Interviewer: The binder covers a largely helical surface, bordered by a strand and loops, on a STAS domain-containing protein from Geodermatophilus.

The target sequence is: MLHTHDRALVATLDRSAGTIRVSGHLTSLGADLVRGTADQLRSDGHLRVTLDVRGVRAADDEGWAVLRELHRDFRRDGGELLIRG

The starting nanobody is: QVQLVESGGGLAKPGGSLRLSCVATGTNFRIAILGWYRQAPGKDRELVAEIRASGRTNYADSVKGRFTISRDDAKNAVYLQMSDLKSEDTAVYYCNIDGIGRRGGRVYFYDYWGQGTRVTVSS

This is the structural model for those sequences.
Amino acid sequence: MLHTHDRALVATLDRSAGTIRVSGHLTSLGADLVRGTADQLRSDGHLRVTLDVRGVRAADDEGWAVLRELHRDFRRDGGELLIRG
Amino acid sequence: QVQLVESGGGLAKPGGSLRLSCVATGTNFRIAILGWYRQAPGKDRELVAEIRASGRTNYADSVKGRFTISRDDAKNAVYLQMSDLKSEDTAVYYCNIDGIGRRGGRVYFYDYWGQGTRVTVSS
């Protein structure tokens, strides 16, 4: 039996600072949560968003790919996603 | 170390077709955004096409409907099928890999380029 909670990504949003802090397992589902949160911050006027991944215990290829793509999307739109890691 | 080898360039007539290939070693191709860029004499390098790990693509307006990017992660290869070639497609075409990784507790972005393959479209 898989323990799906051990694979979860937990995200904490500091809206005033534009910072997303994450811990746990960065999978495609977790990365989709991060993308949605970062997009919301951008729509709220945050051109620069910090994504702190120091608490990520494990990531799969899909999780890493989504982060790369999100970083590209921010730069393309004239902003920046700073990945602190 | 990362190496990118482009091939498939050459001379074509207007309306013709070429297929560019780029094969990579020394990197995790599966997580990268793969792209083809081009630079004509006297102009800045411009994006032609890119393809994400998901398979989602993005094309320059000038090549939409005529060019198709594809990837084969098992072969570490990215391709550009060029059809209905025009003289304005004349340029050096560069393969690009935009990757991400983690080393020493820090996230790094990697940006690797091939040496280019020349495409010339003339009657």
């Amino acid at each position: 039996m898989l323990h799906t909670h051990d694979r979860a990504l937990v995200a904490t949003l500091d809206r005033s600072a534009g910072t997303i802090r994450v811990s746990g397992h960065l999978t495609s589902l977790g990365a989709d949560l991060v993308r949605g949160t970062a997009d919301q911050l951008r729509s709220d006027g945050h051109l620069r968003v910090t994504l702190d991944v120091r608490g990520v215990r494990a990531a799969d290829d899909e999780g890493w790919a989504v982060l790369r793509e999100l970083h590209r999307d921010f730069r393309r739109d004239g902003g920046e996603l700073l990945i602190r890691g | 170390q990362v190496q990118l080898v482009e091939s498939g360039g050459g001379l074509a007539k207007p309306g013709g077709s070429l297929r560019l290939s780029c094969v990579a070693t020394g990197t995790n191709f599966r997580i990268a955004i793969l792209g083809w860029y081009r630079q004509a004499p006297g102009k800045d390098r411009e994006l032609v096409a890119e393809i994400r790990a998901s398979g989602r693509t993005n094309y320059a307006d000038s090549v939409k409907g005529r060019f198709t990017i594809s990837r084969d992660d098992a072969k570490n290869a990215v391709y550009l099928q060029m059809s209905d070639l025009k003289s304005e497609d004349t340029a050096v075409y560069y393969c690009n890999i935009d990757g991400i990784g983690r080393r020493g507790g820090r996230v790094y972005f990697y940006d690797y380029w091939g040496q280019g393959t020349r495409v010339t479209v003339s009657s």

What does that surface offer?

Designer: The target has a hydrophobic patch at W64, L67 and I83, beside a charged stretch of R68, E69, R72, D73 and R76. Every structure and binding verdict here comes from prediction, with nothing measured. Numbering is sequential, without an antibody scheme.

Interviewer: Each mutant derives from the best binder so far, the template. What happens with I33->K and A53->K?

Designer: The pair underperforms in silico. In the template, I33 in CDR1 rests against target R68, E69 and R72, while the backbone of A53 in CDR2 hydrogen-bonds to target E69. The mutant cannot be placed reliably. The target's arginines may repel lysine, but neither replacement is isolated.

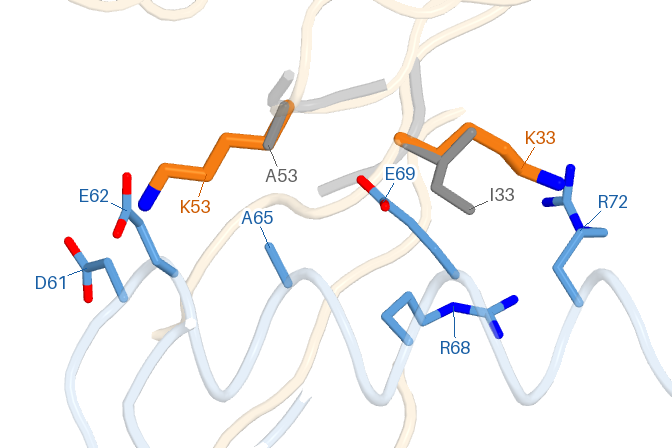
I33->K and A53->K overlaid on the template pose, with old side chains gray, new ones orange, and target residues, including R68, E69 and R72, blue. Dashes in these pictures mark polar contacts in a single prediction; the text follows the consensus of the predictions, so the two can differ.

Interviewer: And D98->S, in CDR3?

Designer: The modelled interface improves, making this the template. Salt bridges to target R68 and R72 give way to a hydrogen bond with R72. Perhaps burying aspartate's charge costs more than those bridges repay.

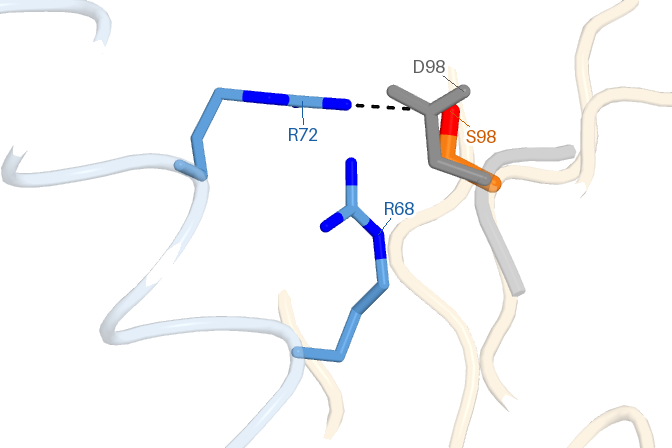
D98->S beside target R68 and R72.

Interviewer: What about G101->Q, in the same loop?

Designer: It is far inferior by the score. Glycine has no stable target contact, and the mutant's placement is uncertain. The loop may need a backbone shape that glycine adopts easily.

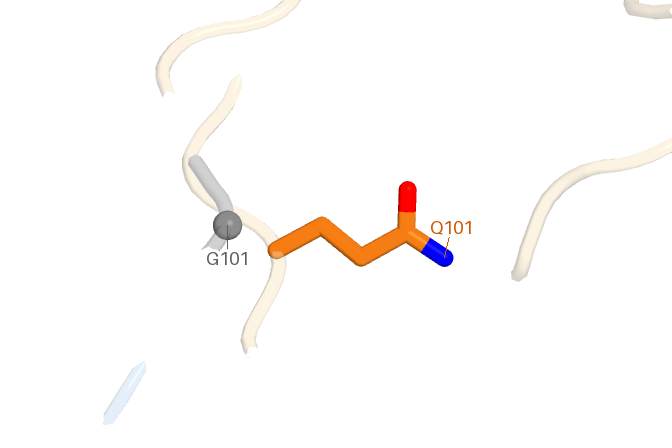
G101->Q overlaid on the template pose, with no target residue close enough to draw.

Interviewer: How does N28->K in CDR1 fare?

Designer: It is predicted to weaken binding greatly. Asparagine only grazes target D61, and lysine finds no lasting partner. Binder I31 also loses target D61 and A65, and binder A53 loses its bond to target E69, suggesting that the disturbance spreads.

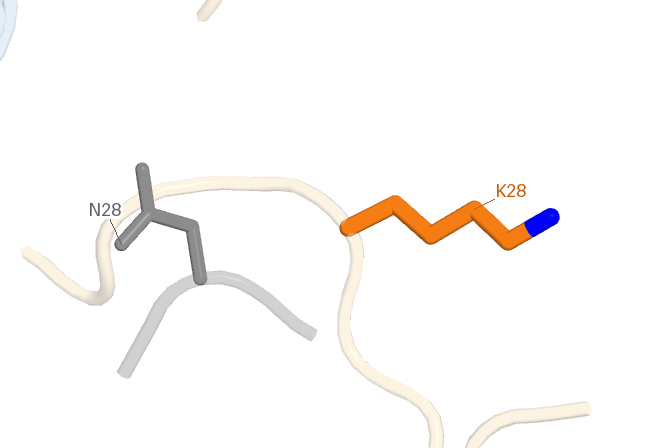
N28->K with the template overlaid on the new pose and no target residue nearby.

Interviewer: Suppose CDR3 takes R102->S and F109->E.

Designer: The modelled interface deteriorates sharply, leaving no dependable pose. In the template, R102 bonds to the backbone of target V53 and leans on W64, while F109 lies against target R68, H71 and I83. Both replacements remove packing surface, so either could be responsible.

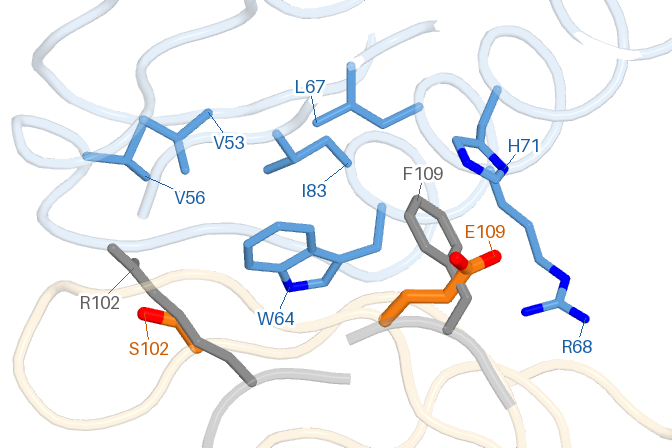
R102->S and F109->E with target residues including V53, W64, H71 and I83.

Interviewer: And R52->Y in CDR2 with F109->G?

Designer: This mutant underperforms heavily in silico and has no trustworthy placement. The template's R52 touches target E69 and forms a salt bridge with D73, though near the like-charged R76. Tyrosine removes that charge and glycine deletes the binder's F109 ring, and this pair cannot separate the two effects.

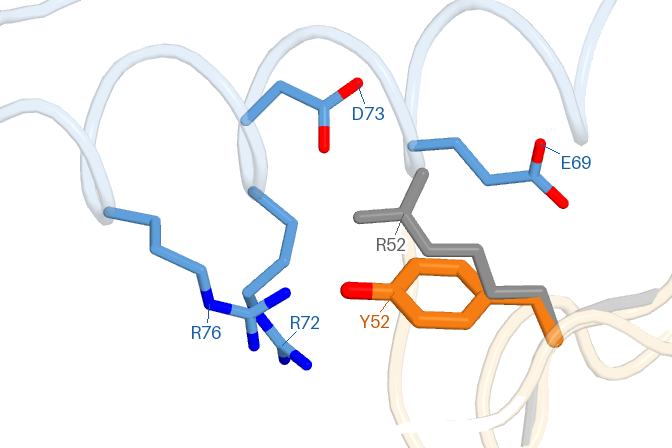
R52->Y overlaid on the template pose near target E69, R72, D73 and R76.

Interviewer: What does N58->Y do in CDR2?

Designer: Predicted binding is about unchanged, so the template stays. Tyrosine lies against target R76, which asparagine only brushes. Elsewhere, binder V107 gains target G85 while binder I100 loses target L67, possibly an even trade.

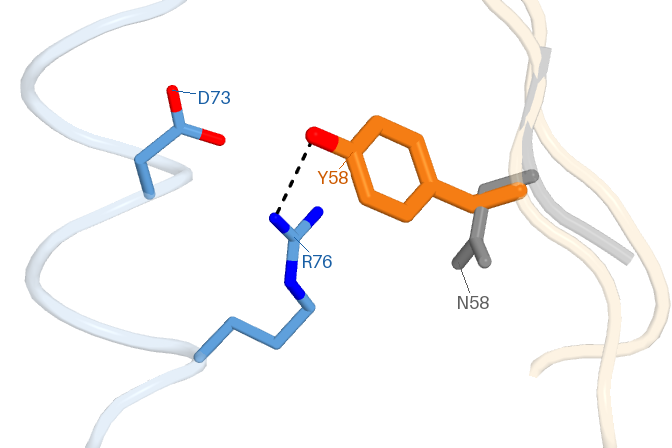
N58->Y beside target D73 and R76.

Interviewer: And R102->V?

Designer: It is roughly level by the score and is not kept. Valine gives up the backbone bond to target V53 but still covers W64, suggesting that compact hydrophobic packing can suffice here.

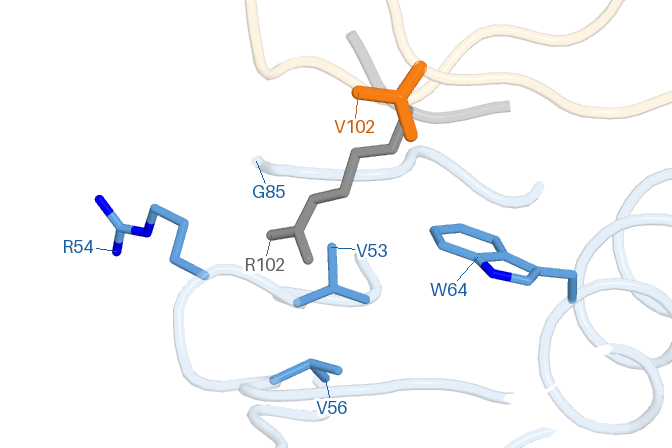
R102->V with target residues including V53, V56 and W64.

Interviewer: What about F109->A alone?

Designer: Binding is predicted to weaken greatly. Without the ring that meets target R68, H71 and I83, the binder has no reliable pose. F109 therefore looks like an anchor, and its loss could be enough to explain both earlier pairs that replace it.

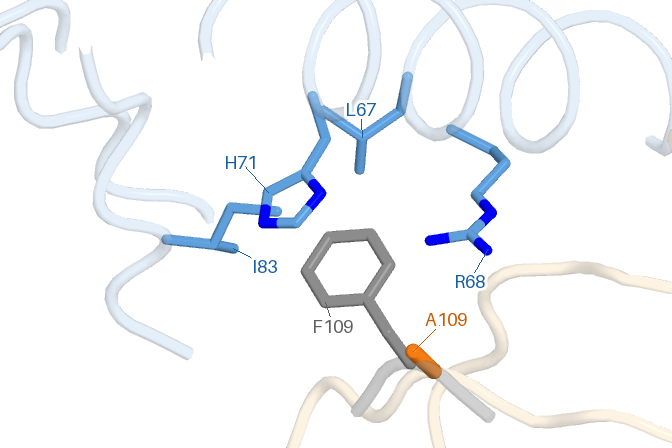
F109->A with target L67, R68, H71 and I83.

Interviewer: How do R52->Y and N58->Y behave together?

Designer: They outperform the template in silico, and both are carried forward. Binder Y52 lies across target E69, R72 and D73 and hydrogen-bonds to D73 and R76, while binder Y58 rests on R76. The binder also gains an S54 backbone bond to target E69 and an R56 salt bridge to target D73. Since N58->Y alone is neutral, Y52 appears decisive in this pairing, plausibly by exchanging repulsion from R76 for packing and hydrogen bonds.

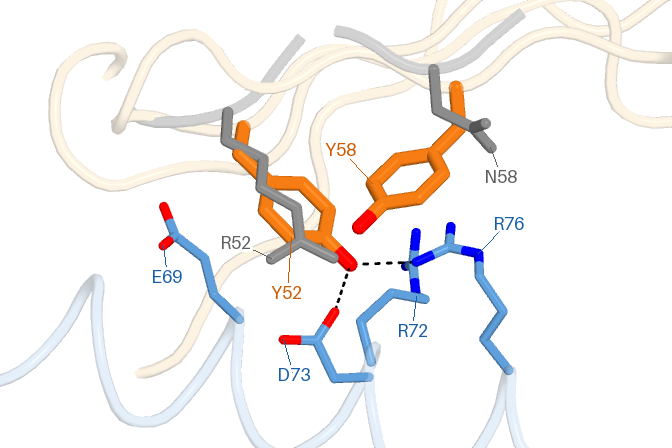
R52->Y and N58->Y beside target E69, R72, D73 and R76.

Interviewer: What follows from Y52->N with V107->T in CDR3?

Designer: The mutant is inferior by the score. Asparagine reaches only target E69. Threonine keeps target I83 and hydrogen-bonds with G85, but leaves W64. Binder I33 also loses target E69, and binder R102 its bond to target V56. The new bonds apparently cannot cover these combined losses.

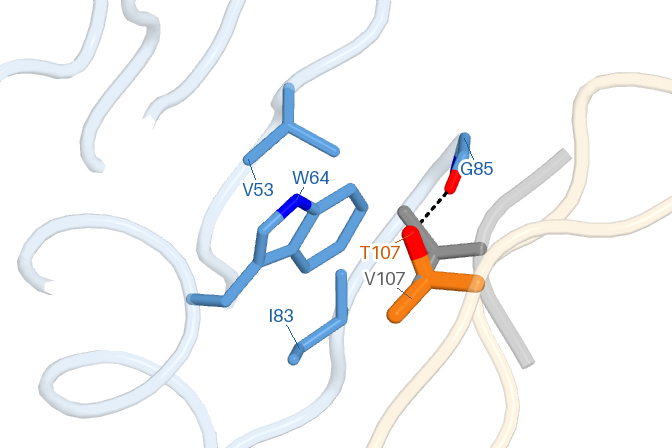
V107->T with target V53, W64, I83 and G85.

Interviewer: And R106->P with V107->D, both in CDR3?

Designer: The modelled interface deteriorates. R106's glancing contact with target G85 disappears, as does V107's packing against target W64, I83 and G85. Binder R102 loses its bonds to target V53 and V56 too. Proline may distort the loop, or aspartate may suit the hydrophobic patch poorly.

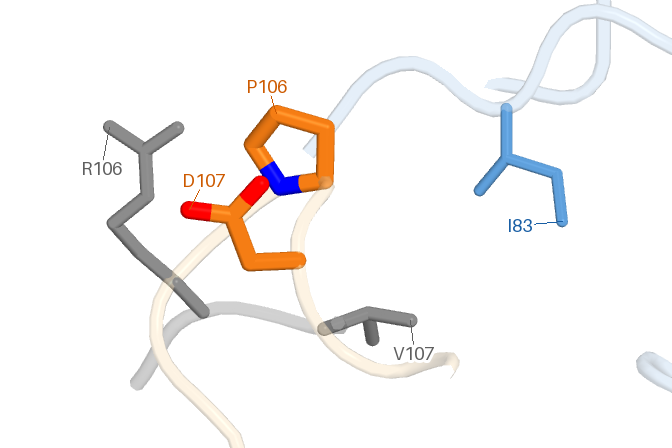
R106->P and V107->D near target I83, with the template overlaid on the new pose.

Interviewer: What about S54->V in CDR2?

Designer: It makes little difference in silico, so serine stays. The backbone bond to target E69 is replaced by faint contacts with target R35 and E69, so that bond seems dispensable.

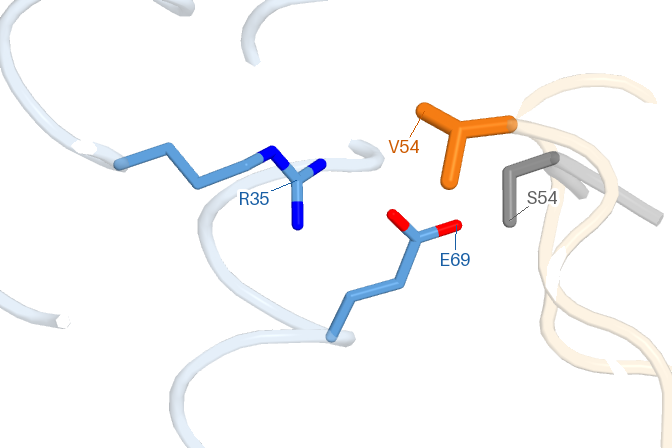
S54->V beside target R35 and E69.

Interviewer: How about Y58->G with R102->N?

Designer: That is far inferior by the score. Glycine abandons target R76, and asparagine keeps target W64 but loses the V53 and V56 backbone bonds. Binder Y52 no longer packs against target D73, and binder R56 now sits near the like charge of target R76. With both ends of the interface affected, neither replacement can be singled out.

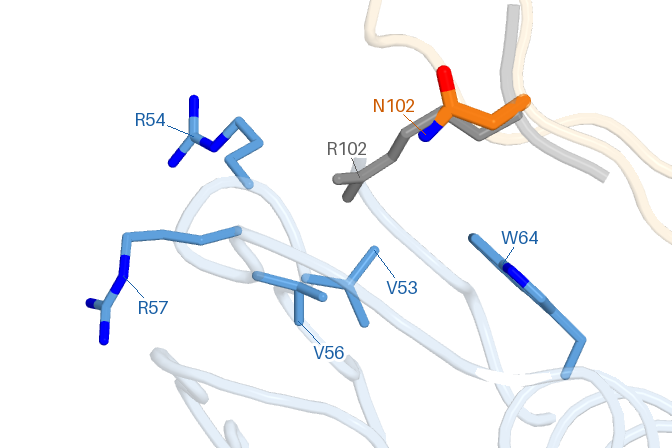
R102->N with target residues including V53, V56 and W64.

Interviewer: And Y52->W?

Designer: The modelled interface deteriorates severely. Tryptophan still covers target E69, R72 and D73, but the hydrogen bonds to D73 and R76 vanish. An aromatic ring alone seems insufficient, and tyrosine's hydroxyl and size probably both matter.

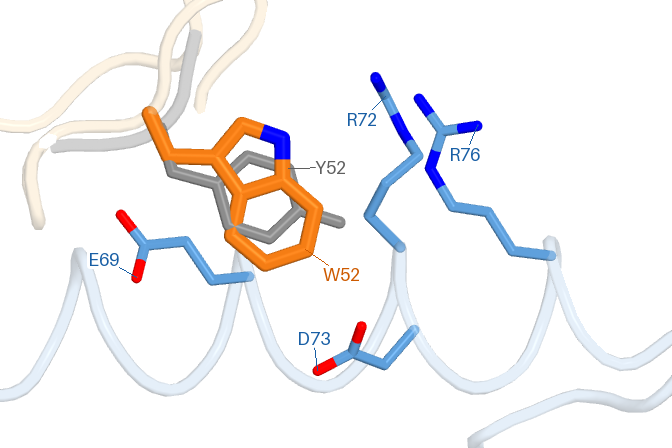
Y52->W beside target E69, R72, D73 and R76.

Interviewer: What happens with R30->K in CDR1 plus Y52->R?

Designer: Together they are predicted to weaken binding. Lysine preserves the salt bridge to target D61 and adds packing there. Arginine bridges to target D73 but loses tyrosine's hydrogen bonds and returns positive charge beside R76, while binder S54 loses its bond to target E69. The contacts point toward position 52 without proving it responsible.

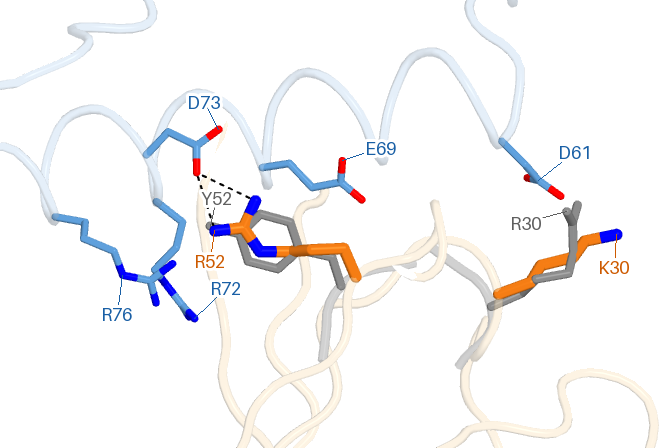
R30->K and Y52->R with target residues including D61, D73 and R76.

Interviewer: How does R102->F compare?

Designer: It underperforms in silico. Phenylalanine keeps target W64 but cannot bond to the V53 and V56 backbone. Binder V107 loses target I83, although binder R30 gains a salt bridge to target E62. Valine is tolerated in an earlier template, so the ring's bulk may matter as well as the lost bonds.

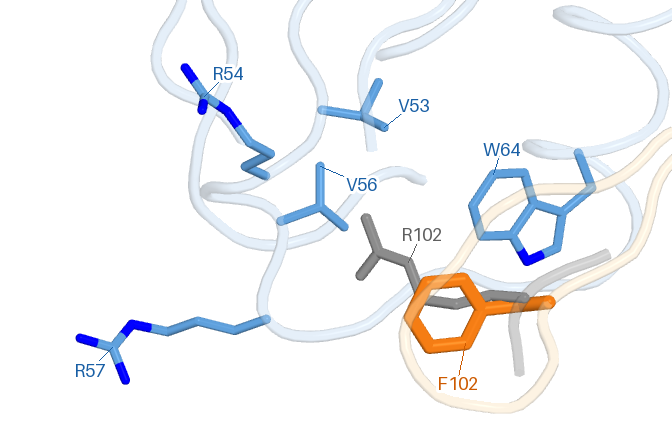
R102->F with target residues including V53, V56 and W64.

Interviewer: And I31->S, in CDR1?

Designer: This mutant is superior by the score and becomes the template. Serine touches target D61, W64 and A65 just as isoleucine does, and binder V107 loses target W64. Those contacts do not explain the gain, though a small polar group may sit more comfortably beside the acidic D61.

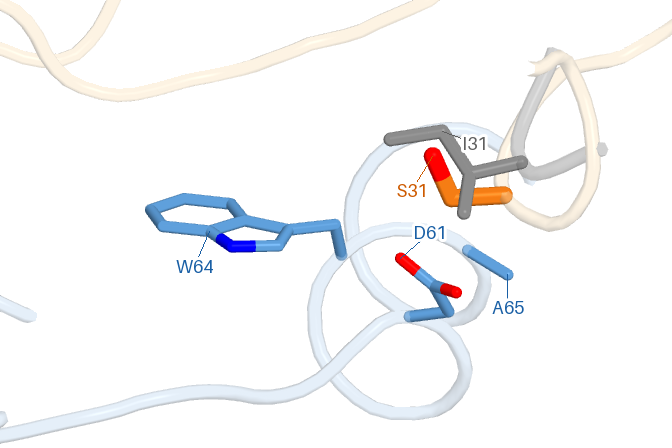
I31->S beside target D61, W64 and A65.

Interviewer: What about Y58->L with G101->S?

Designer: The pair is predicted to weaken binding substantially, and the binder sits differently. Leucine loses tyrosine's contact with target R76, and serine lacks glycine's light touch on target W64. This fits a need for glycine at binder position 101, but leucine may contribute.

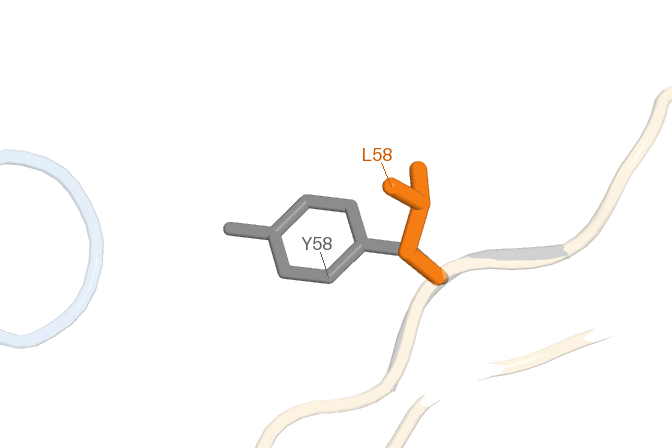
Y58->L with the template overlaid on the new pose and no target residue nearby.

Interviewer: Which design is best overall?

Designer: The one carrying I31->S, R52->Y, N58->Y and D98->S. It far outperforms the starting nanobody in silico, and its interface is confidently predicted.

Its sequence is: QVQLVESGGGLAKPGGSLRLSCVATGTNFRSAILGWYRQAPGKDRELVAEIYASGRTYYADSVKGRFTISRDDAKNAVYLQMSDLKSEDTAVYYCNISGIGRRGGRVYFYDYWGQGTRVTVSS

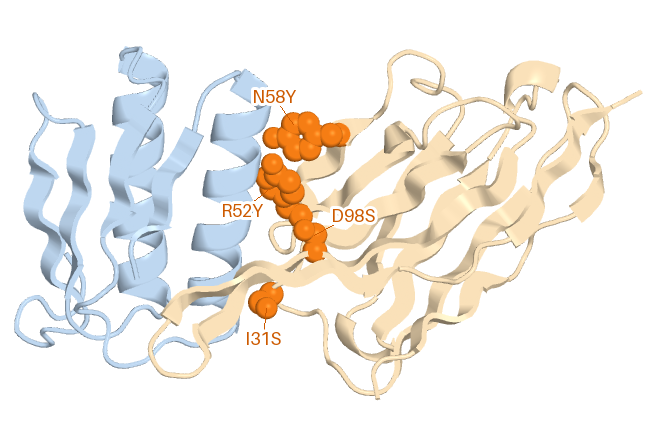
The final complex, with the target pale blue, the binder pale orange and side chains that differ from the start as orange spheres.

Interviewer: So what does this target want from a binder?

Designer: Along the charged stretch, the predictions favor uncharged hydrogen-bonding side chains at two binder positions: tyrosine at 52, over target E69, R72 and D73, and serine at 98, bonding to target R68 and R72. Around them, binder I33 and Y58 supply packing, and binder E50 pairs with target R72 and R76. Serine is also preferred to isoleucine at 31, beside target D61.

Around the hydrophobic patch, they favor the binder's F109 ring against target R68 and H71, with nonpolar I100 and V107 meeting target I83. Binder R102 covers target W64 and bonds to nearby backbone, although valine is tolerated in one setting.

The predictions argue against removing the binder's F109 ring, replacing G101, or introducing lysine at 28, tryptophan at 52 or phenylalanine at 102. New charges at 33, 53 and 107 also look unfavorable, though that evidence comes only from paired replacements.